Side-chain changes in a minibinder designed against a DUF961 domain-containing protein

The starting design was a 73-residue minibinder that sat against the strands of a DUF961 domain-containing protein from Bacillota.

Target sequence: MELKFVVPNMEKTFGNLEYAGENEVVQRRINGRMTAVSRSYNLYSDVQRADDIIVVLPAEAGEKHFQPEQKVKLINPRITAEGYKIGTRGFTNYILLADDMLPAENK

Starting binder: SEADEVIKDFVNFVKKELKKEKEKDKEKAKKIYYMFLYAPTIAMNGREVTLSDKDQEKLAKKLEKVYKEVFGQ

The two are predicted to dock like this:
């Protein structure tokens, strides 16, 4: 039984999102060059307030430079699972992916 | 139906994940529940299904029962 992805109801699941900063740039060697393949960002959710939400964008979305706490929206958001193991025990990370991140209309 | 089958598979998947994660980190398990509670589109087991409003409501009710079972409500 394998989960490929889920498209969440963003309003009910995350509510309003605010930009909280850069997180990580993932690079891979492609044709002998280190090439960015994805960039991730920290977000605040007014529904899930206790923890940062991390969104991963493809490199094609470009570098994002928002002001702290600026309201943002995600384009084509989806949740995928990435399996990993610690010893013999299997675990799963759940990753929020999107095609892009833009300023929200609410301002 | 295809929606009924995906709902059944997804509910079972979420239940297993919550039981596993609860033993390690109860708060993380609750976050997983809330992440999946409102899922209009599910892709799993070679299917990709967008649920009607009625089927989304059915899914949410089934997941609420799973939450009560797993967390002892």
């Amino acid at each position: 039984m394998e989960l490929k992805f889920v498209v969440p109801n963003m309003e009910k699941t995350f509510g309003n999102l605010e930009y909280a900063g850069e997180n990580e740039v993932v690079q891979r060697r492609i044709n002998g060059r280190m090439t960015a393949v994805s960039r991730s960002y920290n977000l605040y959710s007014d529904v899930q307030r206790a923890d940062d939400i991390i969104v991963v964008l493809p490199a094609e979305a470009g570098e994002k430079h928002f002001q702290p706490e600026q309201k943002v929206k995600l384009i084509n958001p989806r949740i995928t699972a990435e399996g990993y193991k610690i010893g013999t025990r299997g675990f799963t990370n759940y990753i929020l992916l999107a095609d892009d991140m833009l300023p929200a209309e609410n301002k | 139906s295809e929606a009924d089958e995906v709902i059944k598979d997804f509910v079972n998947f979420v239940k297993k994940e919550l039981k596993k994660e609860k033993e390690k980190d109860k708060e993380k398990a609750k976050k997983i529940y809330y992440m999946f509670l409102y899922a209009p589109t599910i892709a799993m087991n070679g299917r990709e299904v967008t649920l009607s409003d009625k089927d989304q409501e059915k899914l949410a009710k089934k997941l609420e029962k799973v939450y009560k079972e797993v967390f002892g409500q």

The binder's first strand paired with the target's N-terminal strand, while its first two helices covered target Leu3, Val6, Ile79 and Tyr94. All structures and effects described here were predicted, not measured, and real binding may differ. Each variant was compared with its parent, the best design up to that point.

1. E17M/K20Q changed the first helix, where Glu17 hydrogen-bonded to target Tyr94 and Lys20 to the backbone of target Gly90. The predicted result was essentially no change in binding, and the parent was kept. Met17 still lay against Tyr94, but both hydrogen bonds were gone. They may have added little, or a new contact between binder Asp9 and target Met1 may have compensated.

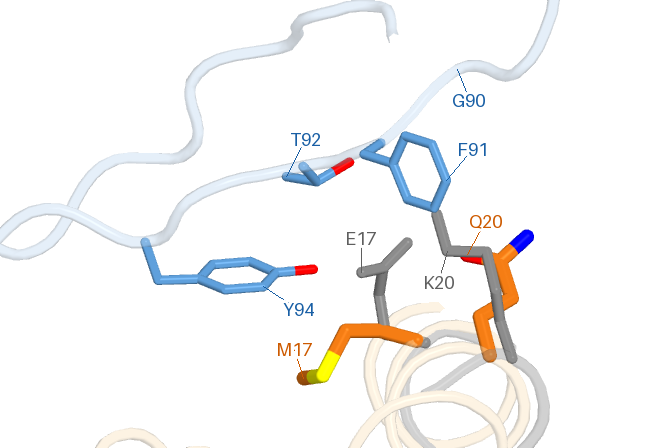
E17M/K20Q, with old side chains in gray, new ones in orange, and target Gly90, Phe91, Thr92 and Tyr94 in blue. Each close-up shows one of several predicted models, with close polar atoms joined by dashes; the discussion ignores those that don't recur across predictions.

2. Y34E/Y38V replaced second-helix Tyr34, which grazed target Thr13, and loop residue Tyr38, which rested on target Lys12 and shared a backbone hydrogen bond with target Asn9. The variant was expected to bind less tightly than the parent and was dropped. Those contacts persisted, leaving the loss unexplained, although either aromatic ring may have mattered.

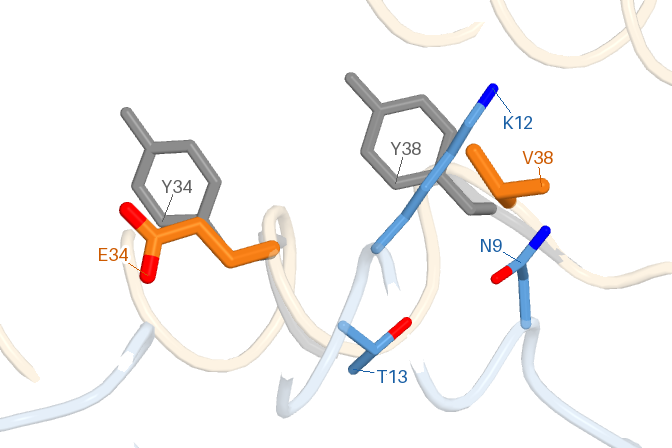
Y34E/Y38V with target Asn9, Lys12 and Thr13.

3. T41V/M44W altered the first strand, where Thr41 paired with target Val7 and Met44 touched target Met1, Glu2 and Leu3. The computed consequence for complex formation was a large loss, and the parent stood. Val41 kept the pairing, but Trp44 left Met1, and binder Phe10, Phe13 and Phe36 parted from target Leu3, Tyr94 and Ile79, respectively. The bulky indole may have displaced the helices, though it was not tested alone.

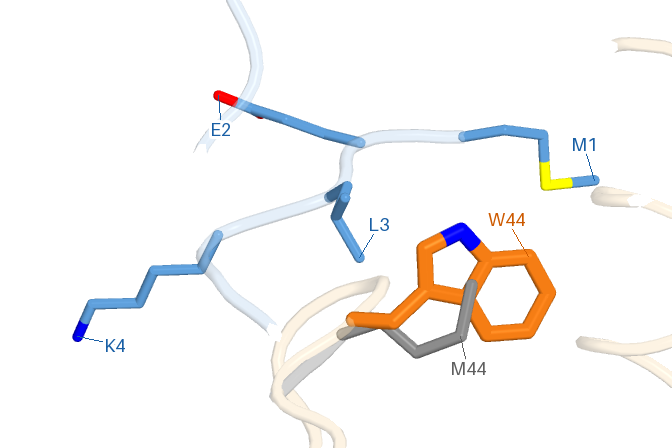
M44W with target Met1, Glu2, Leu3 and Lys4.

4. I32A/F36N changed the second helix, where Ile32 touched target Tyr94 and Phe36 lay among target Leu3, Val6, Ile79 and Tyr94. The modelled hold on the target was looser, and neither change was kept. Ala32 still reached Tyr94, but Asn36 made only glancing contact. The hydrogen bond from binder Glu17 to Tyr94 and the salt bridge from binder Lys31 to target Asp51 also disappeared. A small polar amide probably suited this hydrophobic patch poorly.

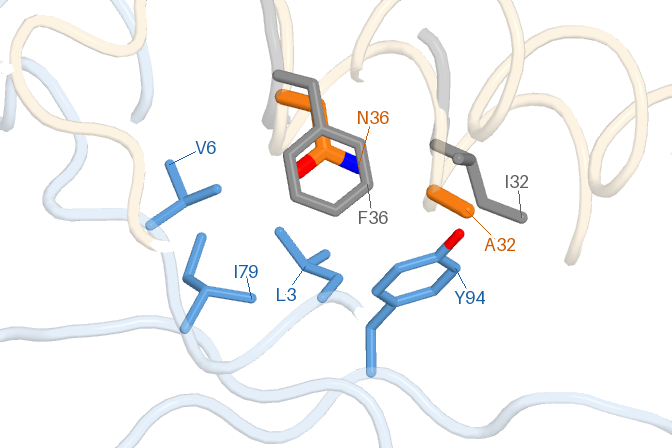
I32A/F36N with target Leu3, Val6, Ile79 and Tyr94.

5. F36A/N45E replaced the same phenylalanine and loop residue Asn45, which touched target Met1 and hydrogen-bonded to the backbone of target Glu2. Following these changes, the binder was predicted to bind more weakly, and the parent remained. Glu45 preserved the loop's contacts, whereas Ala36 had no lasting contact and binder Tyr38 lost its bond to target Asn9. The missing ring was a plausible cause, although binder Glu27 also came near the like-charged target Asp51.

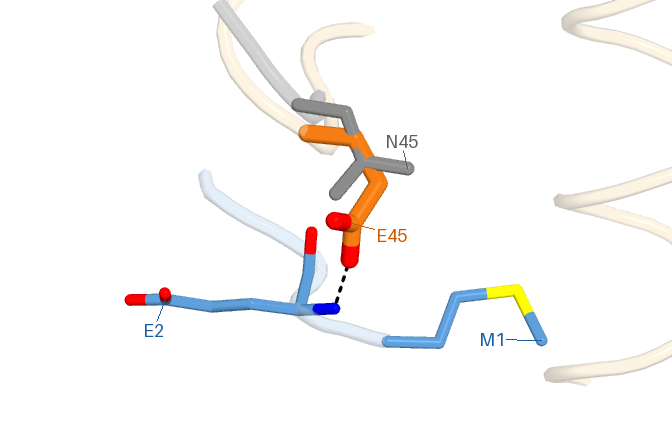
N45E with target Met1 and Glu2.

6. K24R/Y38F changed first-helix Lys24, which only brushed target Tyr84 and Phe91, and Tyr38, which contacted target Asn9 and Lys12. The predicted result was improved binding, and this variant became the parent. Arg24 hydrogen-bonded to Tyr84 and lay against Phe91, binder Lys28 gained a hydrogen bond to target Asn93, and Phe38 kept the tyrosine's contacts. Arginine's reach and flat guanidinium group may have suited these aromatic residues, but the changes were not separated.

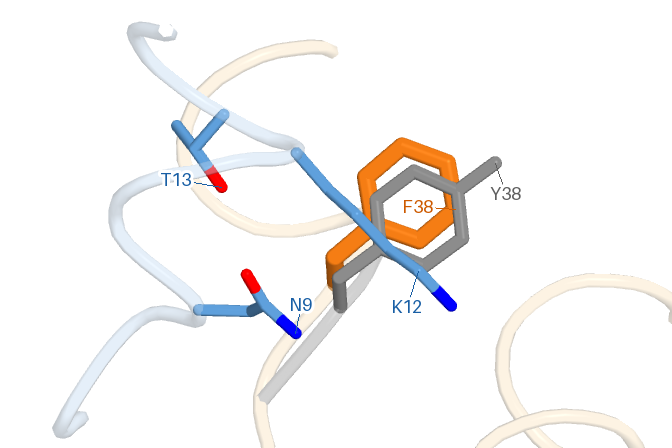
Y38F with target Asn9, Lys12 and Thr13.

7. M35L replaced a second-helix methionine that touched target Ile79 and Tyr94 in this parent. The variant was expected to bind about as well as the parent and was not adopted. Leu35 kept Ile79 and traded Tyr94 for target Phe14, apparently an even exchange of hydrophobic contact.

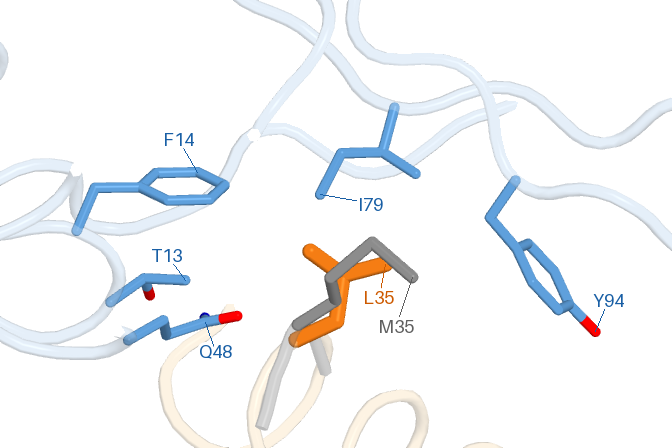
M35L with target Phe14, Ile79 and Tyr94.

8. F13Y added a hydroxyl to a first-helix ring that rested on target Leu3 and Tyr94. The computed consequence for complex formation was a gain, making this variant the parent. Tyr13 retained both contacts and also hydrogen-bonded to Tyr94. The benefit probably came from adding a polar interaction without sacrificing packing.

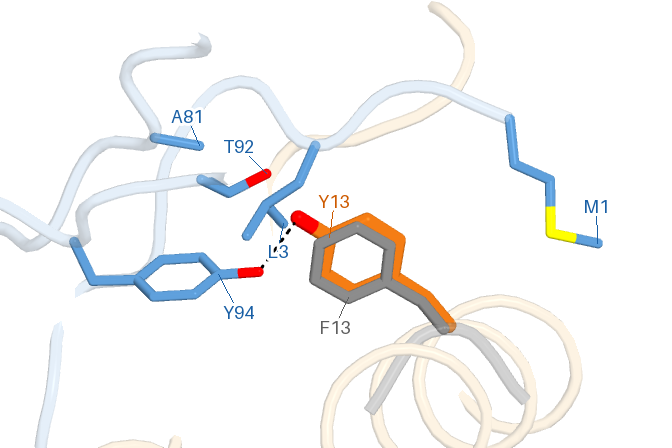
F13Y with target Leu3, Thr92 and Tyr94.

9. F38L/E48Q changed Phe38, which contacted target Asn9 and Lys12, and second-strand Glu48, which lay against target Phe5. The modelled hold was far looser, and the variant was dropped. Both new residues kept the same partners, so the contacts offered no explanation. Loss of the ring, the negative charge or both may have been responsible.

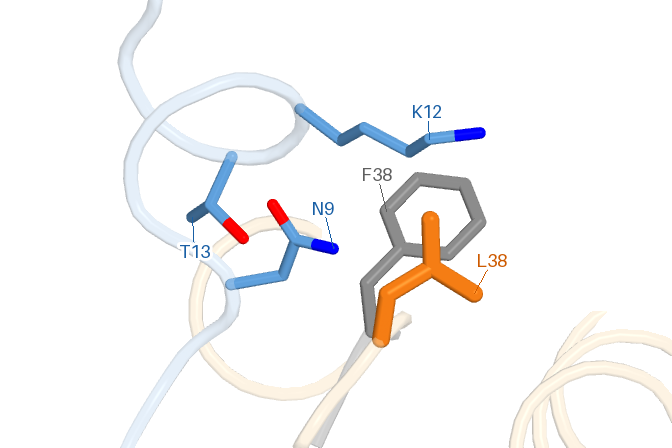
F38L with target Asn9, Lys12 and Thr13.

10. Y13F/P40V removed the hydroxyl bonded to target Tyr94 and replaced first-strand Pro40, which touched target Val7, Pro8 and Asn9. Following these changes, predicted binding was about as strong as before, and the parent was kept. Phe13 lost the hydrogen bond, while Val40 gained a backbone bond to Val7, presumably through the amide hydrogen that proline lacks. These effects may have cancelled.

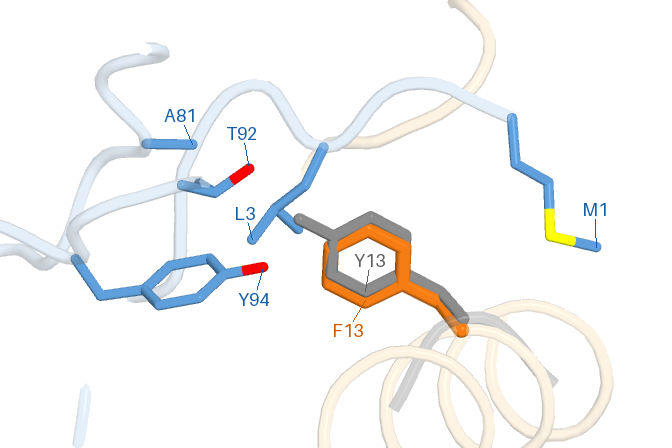
Y13F with target Leu3, Thr92 and Tyr94.

11. P40E/T41I replaced the same proline and its neighbor Thr41, which paired with target Val7. The predicted result was an improvement in binding, and both changes were carried forward. Glu40 formed a backbone bond with Val7, touched target Pro8 and hydrogen-bonded to target Asn9. Ile41 kept the threonine's contacts, although binder Met44 left target Glu2. Fuller strand pairing, the bond to Asn9 and isoleucine's preference for strands may each have helped.

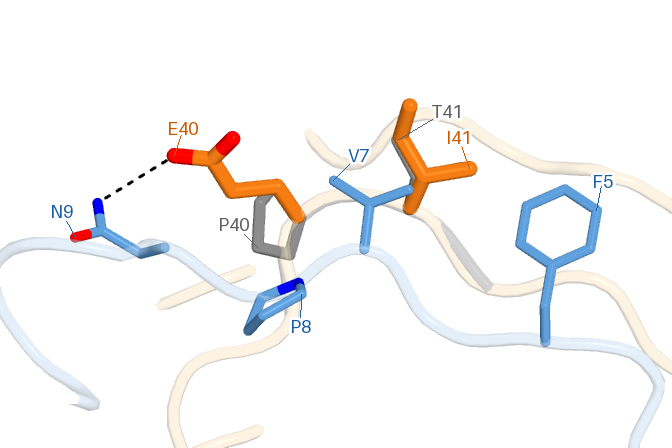
P40E/T41I with target Phe5, Val7, Pro8 and Asn9.

12. E21M/E40R changed first-helix Glu21, which skimmed target Phe91 and Thr92, and Glu40, which bonded to target Val7 and Asn9. The variant was expected to bind far less tightly than the parent and was dropped. It could not be placed reliably on the target, so charge reversal at binder position 40 was only a possible cause.

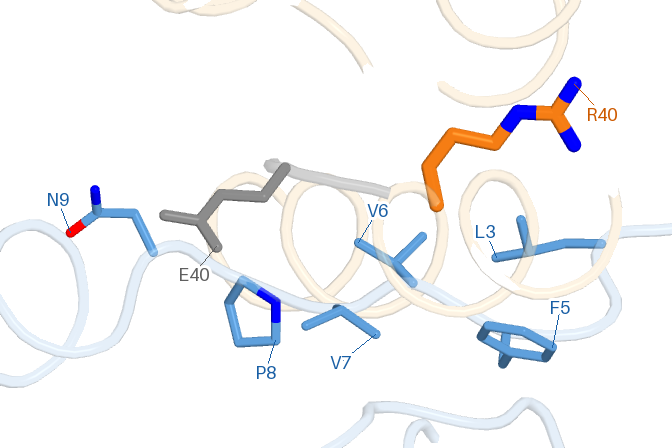
E40R, overlaid on the parent's pose, with target Val7, Pro8 and Asn9.

13. F36W/F38Y enlarged Phe36, set among target Leu3, Val6, Ile79 and Tyr94, and Phe38, beside target Asn9 and Lys12. The computed consequence for complex formation was a large loss, and the parent stood. No dependable arrangement of the complex emerged. Because earlier parents had accommodated Tyr38, crowding by Trp36 seemed the likelier reason.

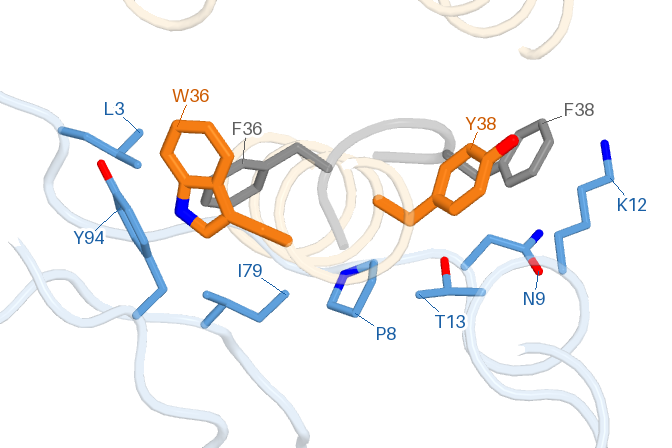
F36W/F38Y, overlaid on the parent's pose, with target Leu3, Asn9, Lys12, Ile79 and Tyr94.

14. R24F replaced the arginine that hydrogen-bonded to target Tyr84 and rested on target Phe91. The modelled hold was far looser, and Arg24 was retained. Phe24 found no stable partner, binder Tyr13 lost its packing against target Tyr94, and binder Asn45 lost a hydrogen bond to target Glu2. This site seemed to favor a long hydrogen-bond donor, despite its aromatic surroundings.

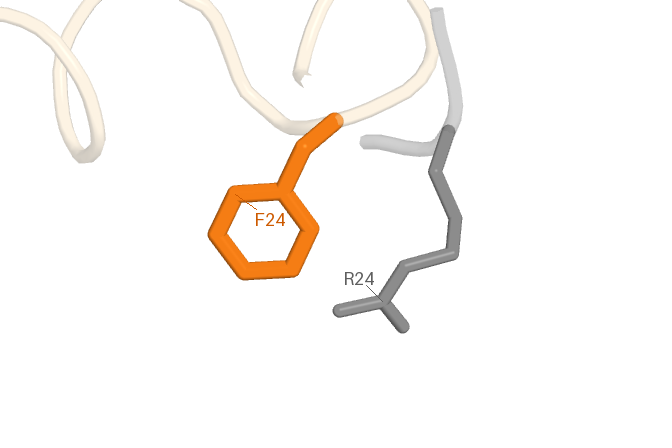
R24F, with the parent overlaid on the variant's pose and no target residue near enough to draw.

15. E40T/Q56Y changed Glu40, bonded to target Val7 and Asn9, and third-helix Gln56, which had no persistent target contact. Following these changes, the binder was predicted to bind far more weakly, and neither was kept. Its placement was too uncertain to assign contacts. Threonine may have been too short to bond with Asn9, or Tyr56 may have disturbed the binder's fold.

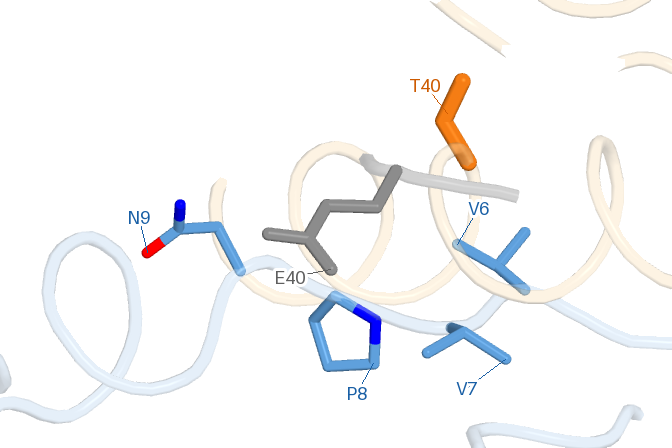
E40T, overlaid on the parent's pose, with target Val6, Val7, Pro8 and Asn9.

16. F36I/F38V replaced Phe36, on the hydrophobic patch around target Val6 and Ile79, and Phe38, against target Lys12. The predicted result was a large loss of binding, and the parent remained. The complex could not be modelled with confidence, but the outcome agreed with earlier variants lacking either ring, suggesting that smaller branched side chains were poor substitutes.

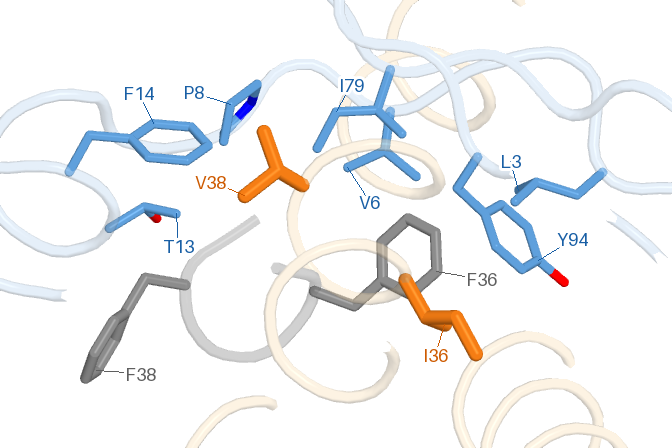
F36I/F38V, overlaid on the parent's pose, with target Leu3, Val6, Ile79 and Tyr94.

The best design overall was variant 11, which carried F13Y/K24R/Y38F/P40E/T41I. Its interface was modelled with confidence, and it was predicted to bind far better than the starting design.

Final binder: SEADEVIKDFVNYVKKELKKEKERDKEKAKKIYYMFLFAEIIAMNGREVTLSDKDQEKLAKKLEKVYKEVFGQ

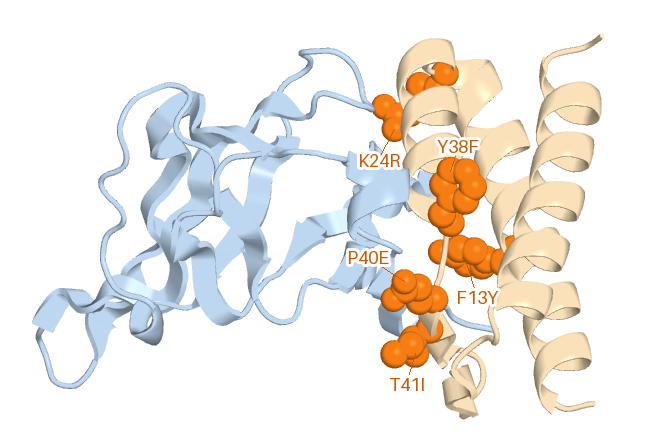
The final complex, with the target in pale blue, the binder in pale orange and side chains that differ from the start as orange spheres.

The predictions favored a binder that paired its backbone along target residues Glu2 to Asn9 and covered the neighboring hydrophobic patch. On the binder's strand, they favored Glu40 with Ile41 and retained the flexible Met44. Over target Leu3, Val6, Ile79 and Tyr94, they favored the rings of binder Phe10, Phe36 and Tyr13, the last also hydrogen-bonding to Tyr94. At the edges, they favored binder Phe38 against target Lys12 and a long hydrogen-bond donor, Arg24, beside target Tyr84 and Phe91. Binder positions 17, 20 and 35 tolerated the changes tried. The predictions argued directly against phenylalanine at binder position 24. On the evidence of paired changes only, they also disfavored shrinking or enlarging Phe36, removing the ring at 38, and placing arginine or threonine at 40 or tryptophan at 44.